The surface this antibody Fv covered was mostly helical: two stretches of a C_GCAxxG_C_C family protein from Bacillota, with a short, asparagine-rich loop among the helices. It presented several acidic side chains, a few basic ones, and some exposed aromatic and aliphatic groups.

The target sequence: MKKAVDFHREGYNCAESIIKSANEKFNLDIPVNLGSAFGGGMAVGSTCGAITAAAVVLGYLKGRKDSSERNEARAPMKEIMKAVKENYNTDNCLVLKRNGVSCDEIINFVDDLLNEVNK

The starting design: VH: QVQLVQSGAEVKKPGSSVKVSCKASGYTFTLSRLSWVRQAPGQGLEYLGIIRTLRGTTNYNEKFKGRVTITADKSTSTAYMELSSLRSEDTAVYYCARLRFKSDDDPDGEDVWGQGTMVTVSS VL: DVVMTQSPLSLPVTLGQPASISCRSSQSLTDLLGKTQLYWFQQRPGQSPRRLIYKASYRESGVPDRFSGSGSGTDFTLKISRVEAEDVGVYYCMQSLVLPLTFGQGTKLEIK

Structure prediction before any mutation:
């Protein structure tokens, strides 16, 4: 089974890579192009694309289709954001890179985080 | 309620190795990183390295690179620090610590330190 | 490595009087988002360290308001407005902007 970093090496951006990995490991069919605009910290060095793609995956798995429903995606997303901050002090793409956190490192971390919070 | 409990004191000979354990409880072990810091008698604090326990990735202080190995066992919620080729200068109290990066969005997390493990290196 | 320099290294203080500890870094501790990555720890005799101040000026939960931190860039100060007997110990600044984490040499606070 390919991991998210394998897709990244094939030329997918970090967000697309997370979505492709999630599709394989959770047997989903999220359109991969939903990740395209999140690359490069949403093109402006904002929140890391691997993290924003985790939000897409959690929305697909646990989100709601109607405003009257409970949003089951919130709690696991809070856990992802908390874990990122506790391990790296930031979710910002440019700060992570400045601190020596490679794209492959954060992609692998978020990919494994999705396994932990989706249990 | 968050606790880090370390293994007991050790006396070692020069050239040998020591492995100190740090058992975590009261929080999700795989979601936080752990730091290792030491303190020689009468001296200040010195960083050894960290482990991000989710994937077992580490960063080591270059001073100790090649002699320090930090690992984690998720099934027992326990981190380990092994220091090899011991010298008398390695005599110190060794701490594990959960040193949190607080932000404006998460003001609540407190640092937690283990009780320390005295390692004495003597012939 | 970022060098952290504290002064004084020894600080005898009369009970009830103020105390001030200086910490200087070899480079700015302000990150790209404007946040200061400077921390103060207290180590009481025979105990593990505990964090008092995070991000230069914010008190940890449970830390008395007589402790305050200030400064930015490369110059930082920890102040105790009125020293109490329980404040005896060694105080360390630490930077977390870059790895390796580095500490000041420590300031030993004693009651005269």
């Amino acid at each position: 089974m390919k991991k998210a970093v394998d897709f990244h090496r094939e030329g997918y951006n970090c967000a697309e890579s997370i979505i492709k990995s999630a599709n394989e490991k959770f047997n989903l069919d999220i359109p991969v192009n939903l990740g395209s605009a999140f690359g490069g910290g949403m093109a402006v060095g904002s929140t890391c694309g691997a993290i924003t793609a985790a939000a897409v995956v959690l929305g697909y798995l646990k989100g709601r289709k109607d405003s009257s429903e409970r949003n089951e995606a919130r709690a696991p997303m809070k856990e992802i954001m908390k874990a990122v901050k506790e391990n790296y002090n930031t979710d910002n793409c440019l700060v992570l890179k400045r601190n020596g956190v490679s794209c492959d490192e954060i992609i692998n971390f978020v990919d494994d985080l999705l396994n932990e919070v989706n249990k | 309620q968050v606790q880090l409990v370390q293994s007991g004191a050790e006396v070692k000979k020069p050239g040998s190795s020591v492995k100190v354990s740090c058992k975590a409880s009261g929080y999700t072990f795989t979601l936080s990183r752990l730091s290792w810091v030491r303190q020689a008698p009468g001296q200040g604090l010195e960083y050894l390295g960290i482990i991000r326990t989710l994937r077992g990735t580490t960063n080591y202080n270059e001073k100790f690179k090649g002699r320090v190995t930090i690992t984690a066992d998720k099934s027992t919620s326990t981190a380990y620090m092994e220091l090899s080729s011991l010298r008398s200068e390695d005599t110190a109290v060794y701490y594990c610590a959960r040193l949190r990066f607080k932000s404006d969005d998460d003001p609540d997390g407190e640092d937690v330190w283990g009780q320390g493990t005295m390692v004495t290196v003597s012939s | 490595d970022v060098v952290m320099t504290q002064s004084p290294l020894s600080l005898p203080v009369t009970l009830g009087q103020p105390a001030s500890i200086s910490c200087r870094s070899s480079q700015s501790l302000t990150d790209l988002l404007g946040k200061t990555q400077l921390y103060w720890f207290q180590q009481r005799p025979g105990q593990s360290p505990r964090r008092l101040i995070y991000k230069a000026s914010y008190r940890e939960s449970g830390v008395p308001d007589r402790f305050s931190g200030s400064g930015s860039g490369t110059d930082f100060t920890l102040k105790i407005s009125r020293v109490e007997a329980e404040d005896v110990g060694v105080y360390y600044c630490m930077q977390s902007l870059v790895l390796p984490l580095t500490f000041g040499q420590g300031t030993k606070l004693e009651i005269k």

Every structure and every change in binding described here was predicted by computation, and none was measured. Numbering runs sequentially along each chain, without an antibody scheme. Binder residues are marked heavy or light, and all others belong to the target.

In the starting model, the first heavy loop lay against A83, N87 and E116, and the second covered Y88 and the helix around D112. The third heavy loop reached K85, E86 and N89, while the first light loop met the stretch from N89 to R98. Each round mutated the best design so far, the incumbent, and was compared with it.

Round one combined L to Y at heavy position 54 with R to L at heavy position 55. The calculation strongly disfavored the pair. Heavy L54 had nestled against F109, D112, L113 and E116, and heavy R55 had formed a salt bridge with D112. The variant could not be placed reliably, and the blame could not be divided between its mutations.

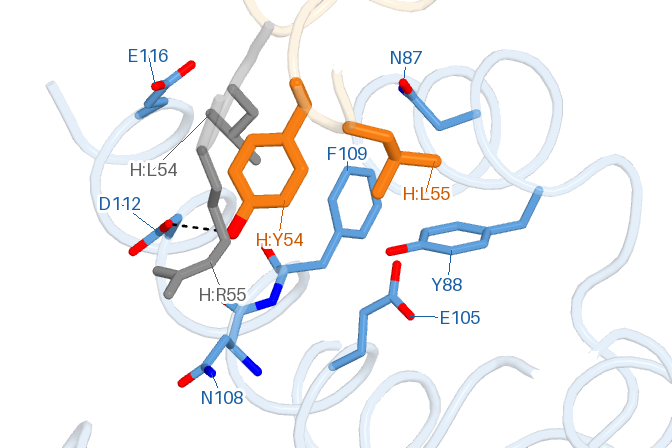
Heavy L54 to Y and heavy R55 to L near F109, D112 and E116, with old side chains gray, new ones orange and target residues blue. In every panel, a dashed line is a polar contact in that particular model; the description keeps to bonds found in a majority of the models.

Round two tried R to Y at heavy position 55, and the modelled interaction got much weaker. No trustworthy pose emerged. Tyrosine cannot supply a positive charge for D112, and its rigid ring may have fitted poorly where arginine had lain along N108.

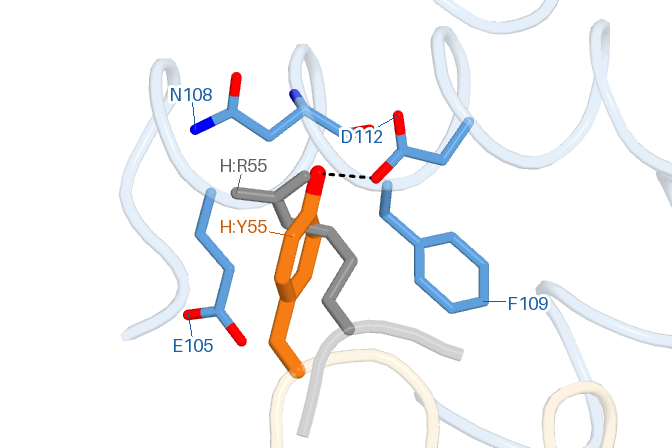
Heavy R55 to Y, beside N108, F109 and D112.

Round three paired T to L at heavy position 30 with R to N at heavy position 55. The result was inferior by the score. It gave up the side chains that had hydrogen-bonded to E116 and paired with D112, but the pose was too uncertain to show what replaced those contacts.

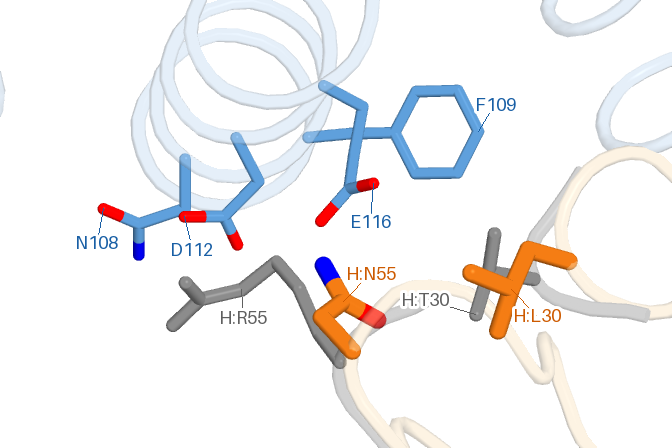
Heavy T30 to L and heavy R55 to N, with N108, D112 and E116.

Round four changed T to R at heavy position 28. This was expected to help, and the variant became the incumbent. Threonine had made no lasting contact, whereas arginine formed a salt bridge with E79 and a hydrogen bond to the backbone of E116. A long, positive side chain apparently brought an unused acidic spot within reach.

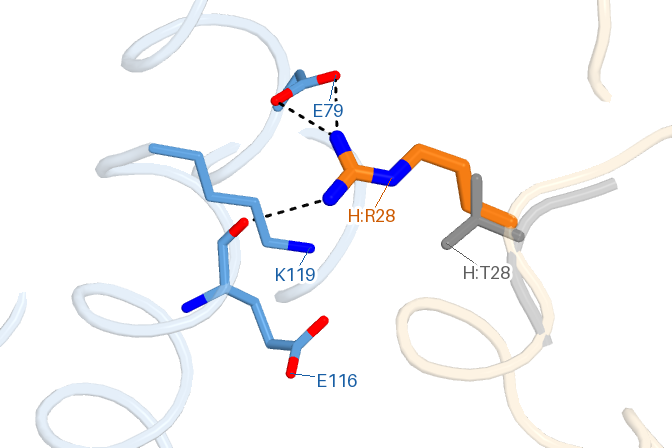
Heavy T28 to R, near E79, E116 and K119.

In round five, L to G at heavy position 54 made the modelled interaction far weaker. No dependable pose was found. Glycine has no side chain to cover F109 and L113, so the likeliest cause was lost hydrophobic packing, though a looser loop could also have contributed.

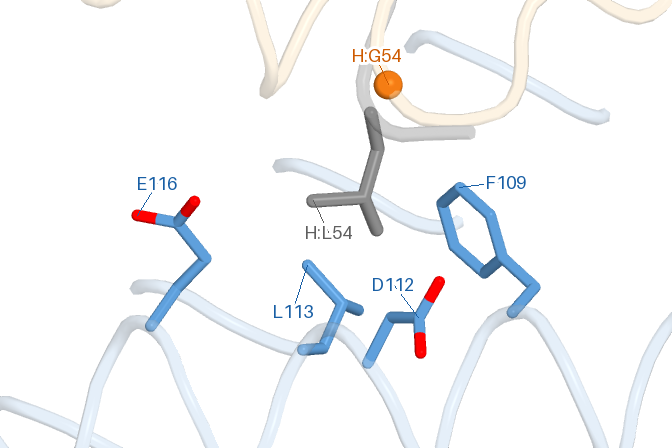
Heavy L54 to G, facing F109, D112, L113 and E116.

Round six, L to R at heavy position 31, was disfavored by the calculation. Arginine kept the contact with A83 and the backbone hydrogen bond to N87, and added salt bridges to E79 and E116. However, heavy R28 lost its bond to the E116 backbone. The two arginines may have competed for one acidic patch, a reminder that extra salt bridges need not pay.

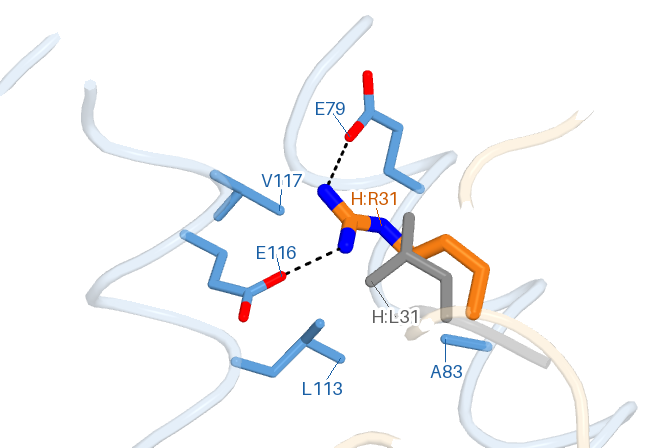
Heavy L31 to R, among E79, A83, L113 and E116.

Round seven joined R to L at heavy position 55 with L to Q at light position 32. The score was about level, so the incumbent stayed. Heavy L55 still lay against N108, F109 and D112 without the salt bridge, and heavy T57 gained a hydrogen bond to E105. Light Q32 kept V95 but let go of R98, and neighboring light residues lost contacts too. Why these losses cost so little was unclear.

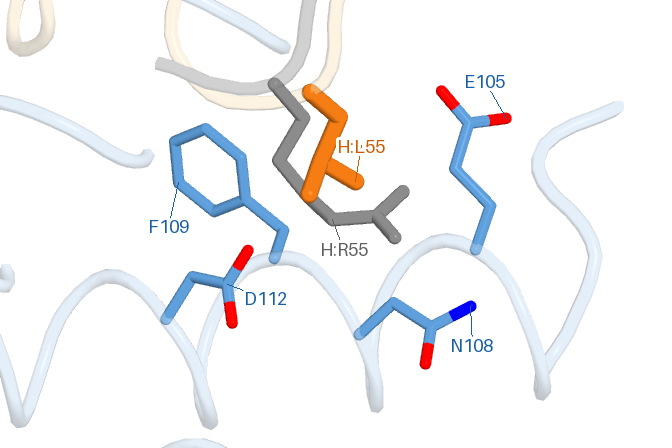
Heavy R55 to L, with E105, N108, F109 and D112.

Round eight changed Q to F at light position 37. The modelled interaction got stronger, and the mutation was kept. A hydrogen bond to N89 gave way to a ring resting against that residue. Meanwhile, the backbone of light S96 gained a hydrogen bond to N89, and light D31 met V95. The asparagine thus seemed to gain cover while still having a polar partner.

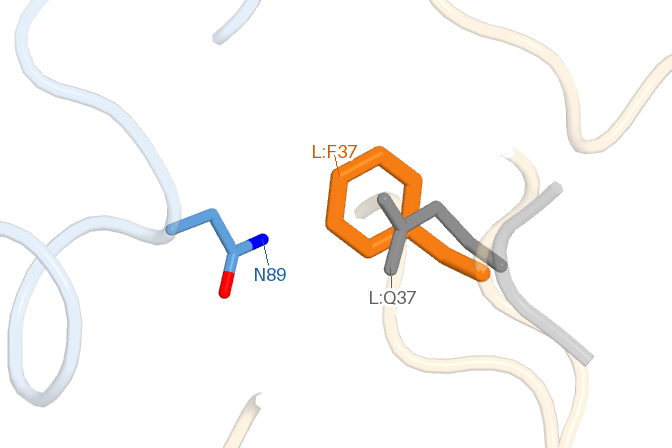
Light Q37 to F, next to N89.

Round nine brought L to Y at heavy position 31 and R to H at heavy position 55, a combination far inferior by the score. The tyrosine added contacts with E79 and L113, while the histidine traded the D112 salt bridge for hydrogen bonds to D112 and the N108 backbone. Heavy R28 and heavy T30 both lost hydrogen bonds to E116. Crowding in the first heavy loop, the lost charge, or both could have been responsible.

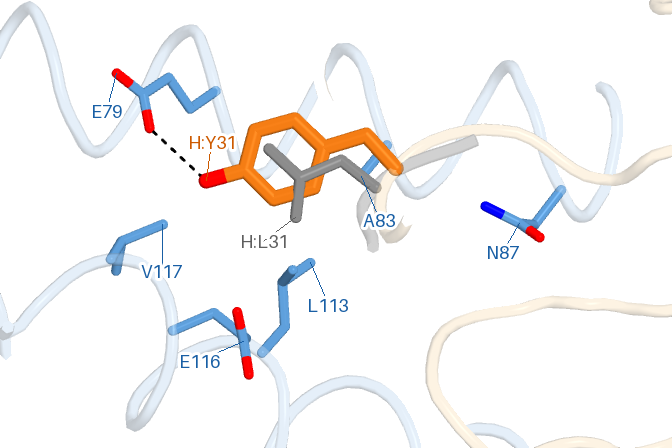
Heavy L31 to Y, near E79, A83, L113 and E116.

Round ten combined T to V at heavy position 30 with F to Y at heavy position 101. The calculation favored the pair, and both were carried forward. Valine stayed against E116 without threonine's hydrogen bond. Tyrosine only grazed K85 and N89, much as phenylalanine had, and light D31 slipped off V95. These contacts did not explain the gain, and neither mutation could be credited alone.

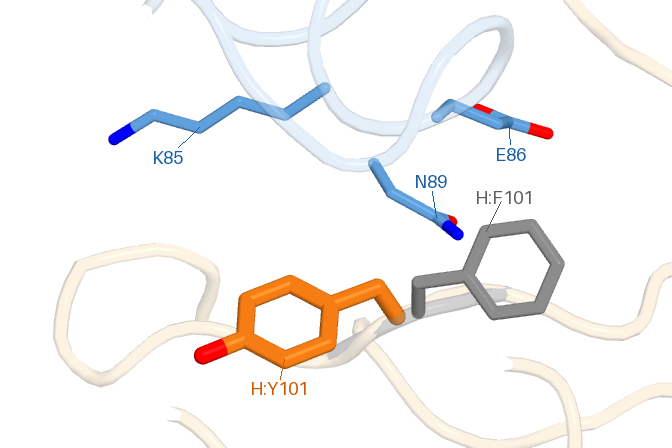
Heavy F101 to Y, beside K85, E86 and N89.

In round eleven, R to T at heavy position 55 was expected to hurt. Threonine still touched F109 and D112 but lost N108 and the salt bridge, and farther away heavy R98 lost its own bridge to E86. In this setting, a short neutral side chain seemed to replace only part of what arginine did.

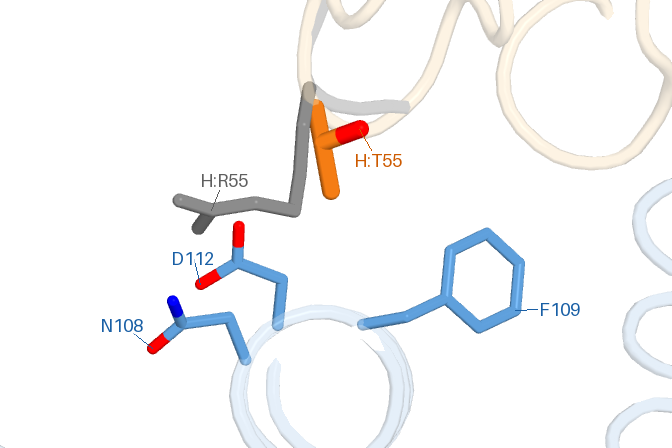
Heavy R55 to T, with N108, F109 and D112.

Round twelve made the mutation R to I at heavy position 52. The modelled interaction was essentially unchanged, and the incumbent held. Isoleucine remained against N87 and Y88 but gave up the salt bridge to E105 and the hydrogen bond to the N87 backbone. New hydrophobic contact with F109, plus a backbone hydrogen bond from heavy R33 to N87, may have balanced the loss.

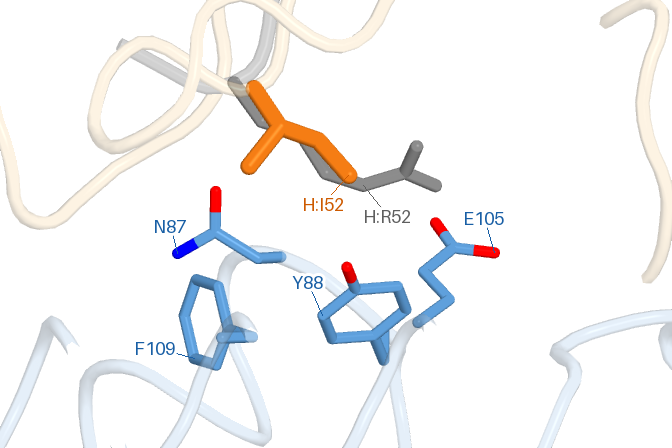
Heavy R52 to I, among N87, Y88, E105 and F109.

Round thirteen changed R to G at heavy position 100. It was superior by the score and took over as incumbent. Arginine's salt bridge to E86 disappeared, and glycine scarcely reached that residue. Yet heavy R98 now settled against E86, and heavy Y101 closed in on K85 and N89. Removing a bulky side chain plausibly let its neighbors fit better. It may also have eased repulsion from K82, which lay near heavy R100 in some models.

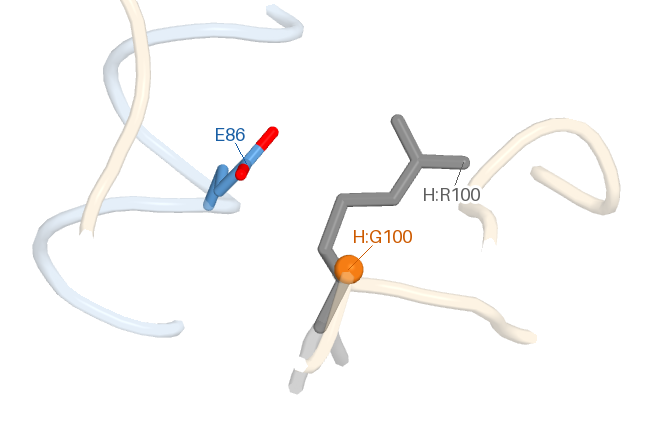
Heavy R100 to G, next to E86.

With R to Y at heavy position 52 in round fourteen, the modelled interaction got weaker. Like isoleucine, tyrosine touched N87 and Y88 and lost arginine's polar bonds, but it did not pick up F109. That missing compensation could explain the difference, although the first heavy loop did gain some contacts.

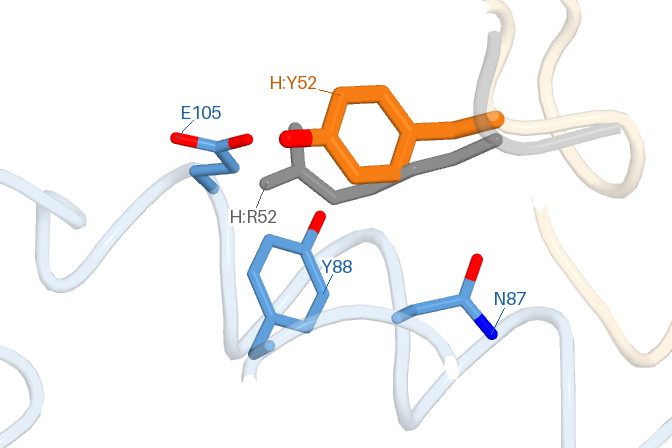
Heavy R52 to Y, facing N87, Y88 and E105.

Round fifteen put R to I at heavy position 52 together with R to T at heavy position 55. The calculation showed no clear preference, and neither was adopted. The salt bridges to E105 and D112 were gone, but both new side chains touched F109, and the first heavy loop added contacts with E79, E86 and N87. The earlier penalty for threonine therefore seemed to depend on its surroundings, which now differed at heavy positions 52 and 100.

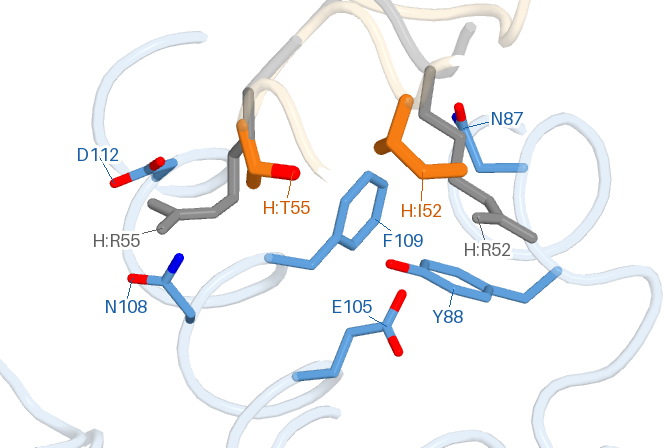
Heavy R52 to I and heavy R55 to T, around Y88, E105, F109 and D112.

Round sixteen, Y to S at heavy position 101, was disfavored by the calculation. Serine kept contact with K85 but fell short of N89. Heavy R98 also stopped resting against E86, and heavy D106 lost its salt bridge with K85, suggesting that the ring helped position the whole loop.

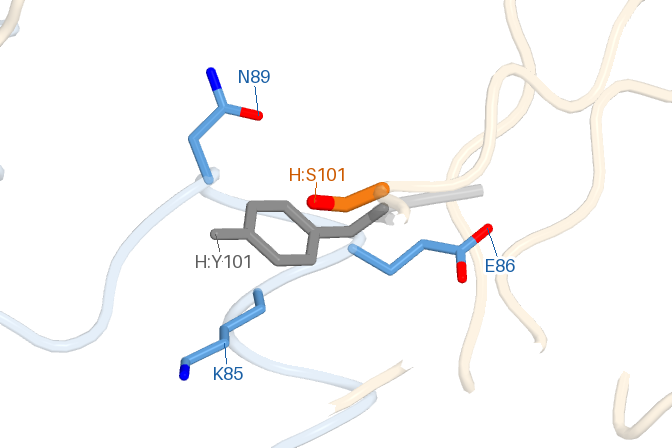
Heavy Y101 to S, near K85, E86 and N89.

The best design overall was the incumbent from round thirteen. Its heavy chain carried T to R at position 28, T to V at position 30, R to G at position 100 and F to Y at position 101, and its light chain carried Q to F at position 37. It was far superior to the start by the score, and its interface was predicted with confidence.

Its sequence: VH: QVQLVQSGAEVKKPGSSVKVSCKASGYRFVLSRLSWVRQAPGQGLEYLGIIRTLRGTTNYNEKFKGRVTITADKSTSTAYMELSSLRSEDTAVYYCARLGYKSDDDPDGEDVWGQGTMVTVSS VL: DVVMTQSPLSLPVTLGQPASISCRSSQSLTDLLGKTFLYWFQQRPGQSPRRLIYKASYRESGVPDRFSGSGSGTDFTLKISRVEAEDVGVYYCMQSLVLPLTFGQGTKLEIK

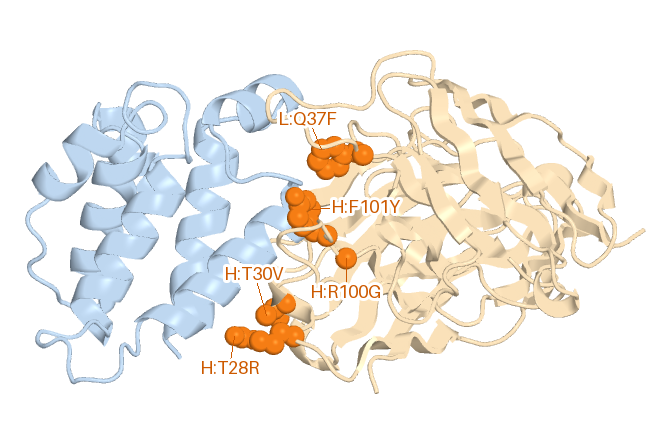
The whole final complex, with the target pale blue, the binder pale orange and side chains that differ from the start as orange spheres.

For this target, the predictions favored hydrophobic cover over F109 and L113, with well-spaced charges around it. Leucine at heavy position 54 supplied that cover. Heavy R28 paired with E79 and E116, heavy R98 with E86, and the acidic heavy D106 and heavy D108 with K85 and K82. Around N89, the preference was for aromatic rings at light position 37 and heavy position 101, with glycine at heavy position 100 apparently making room. Arginine suited heavy positions 52 and 55, although some variants with smaller side chains touching F109 scored about as well.

The predictions argued against stripping the side chain from heavy position 54, putting tyrosine at heavy position 52 or 55, or shrinking heavy Y101 to serine. They also favored keeping leucine at heavy position 31, where variants with larger side chains made new contacts but disturbed the hold of heavy R28 on E116.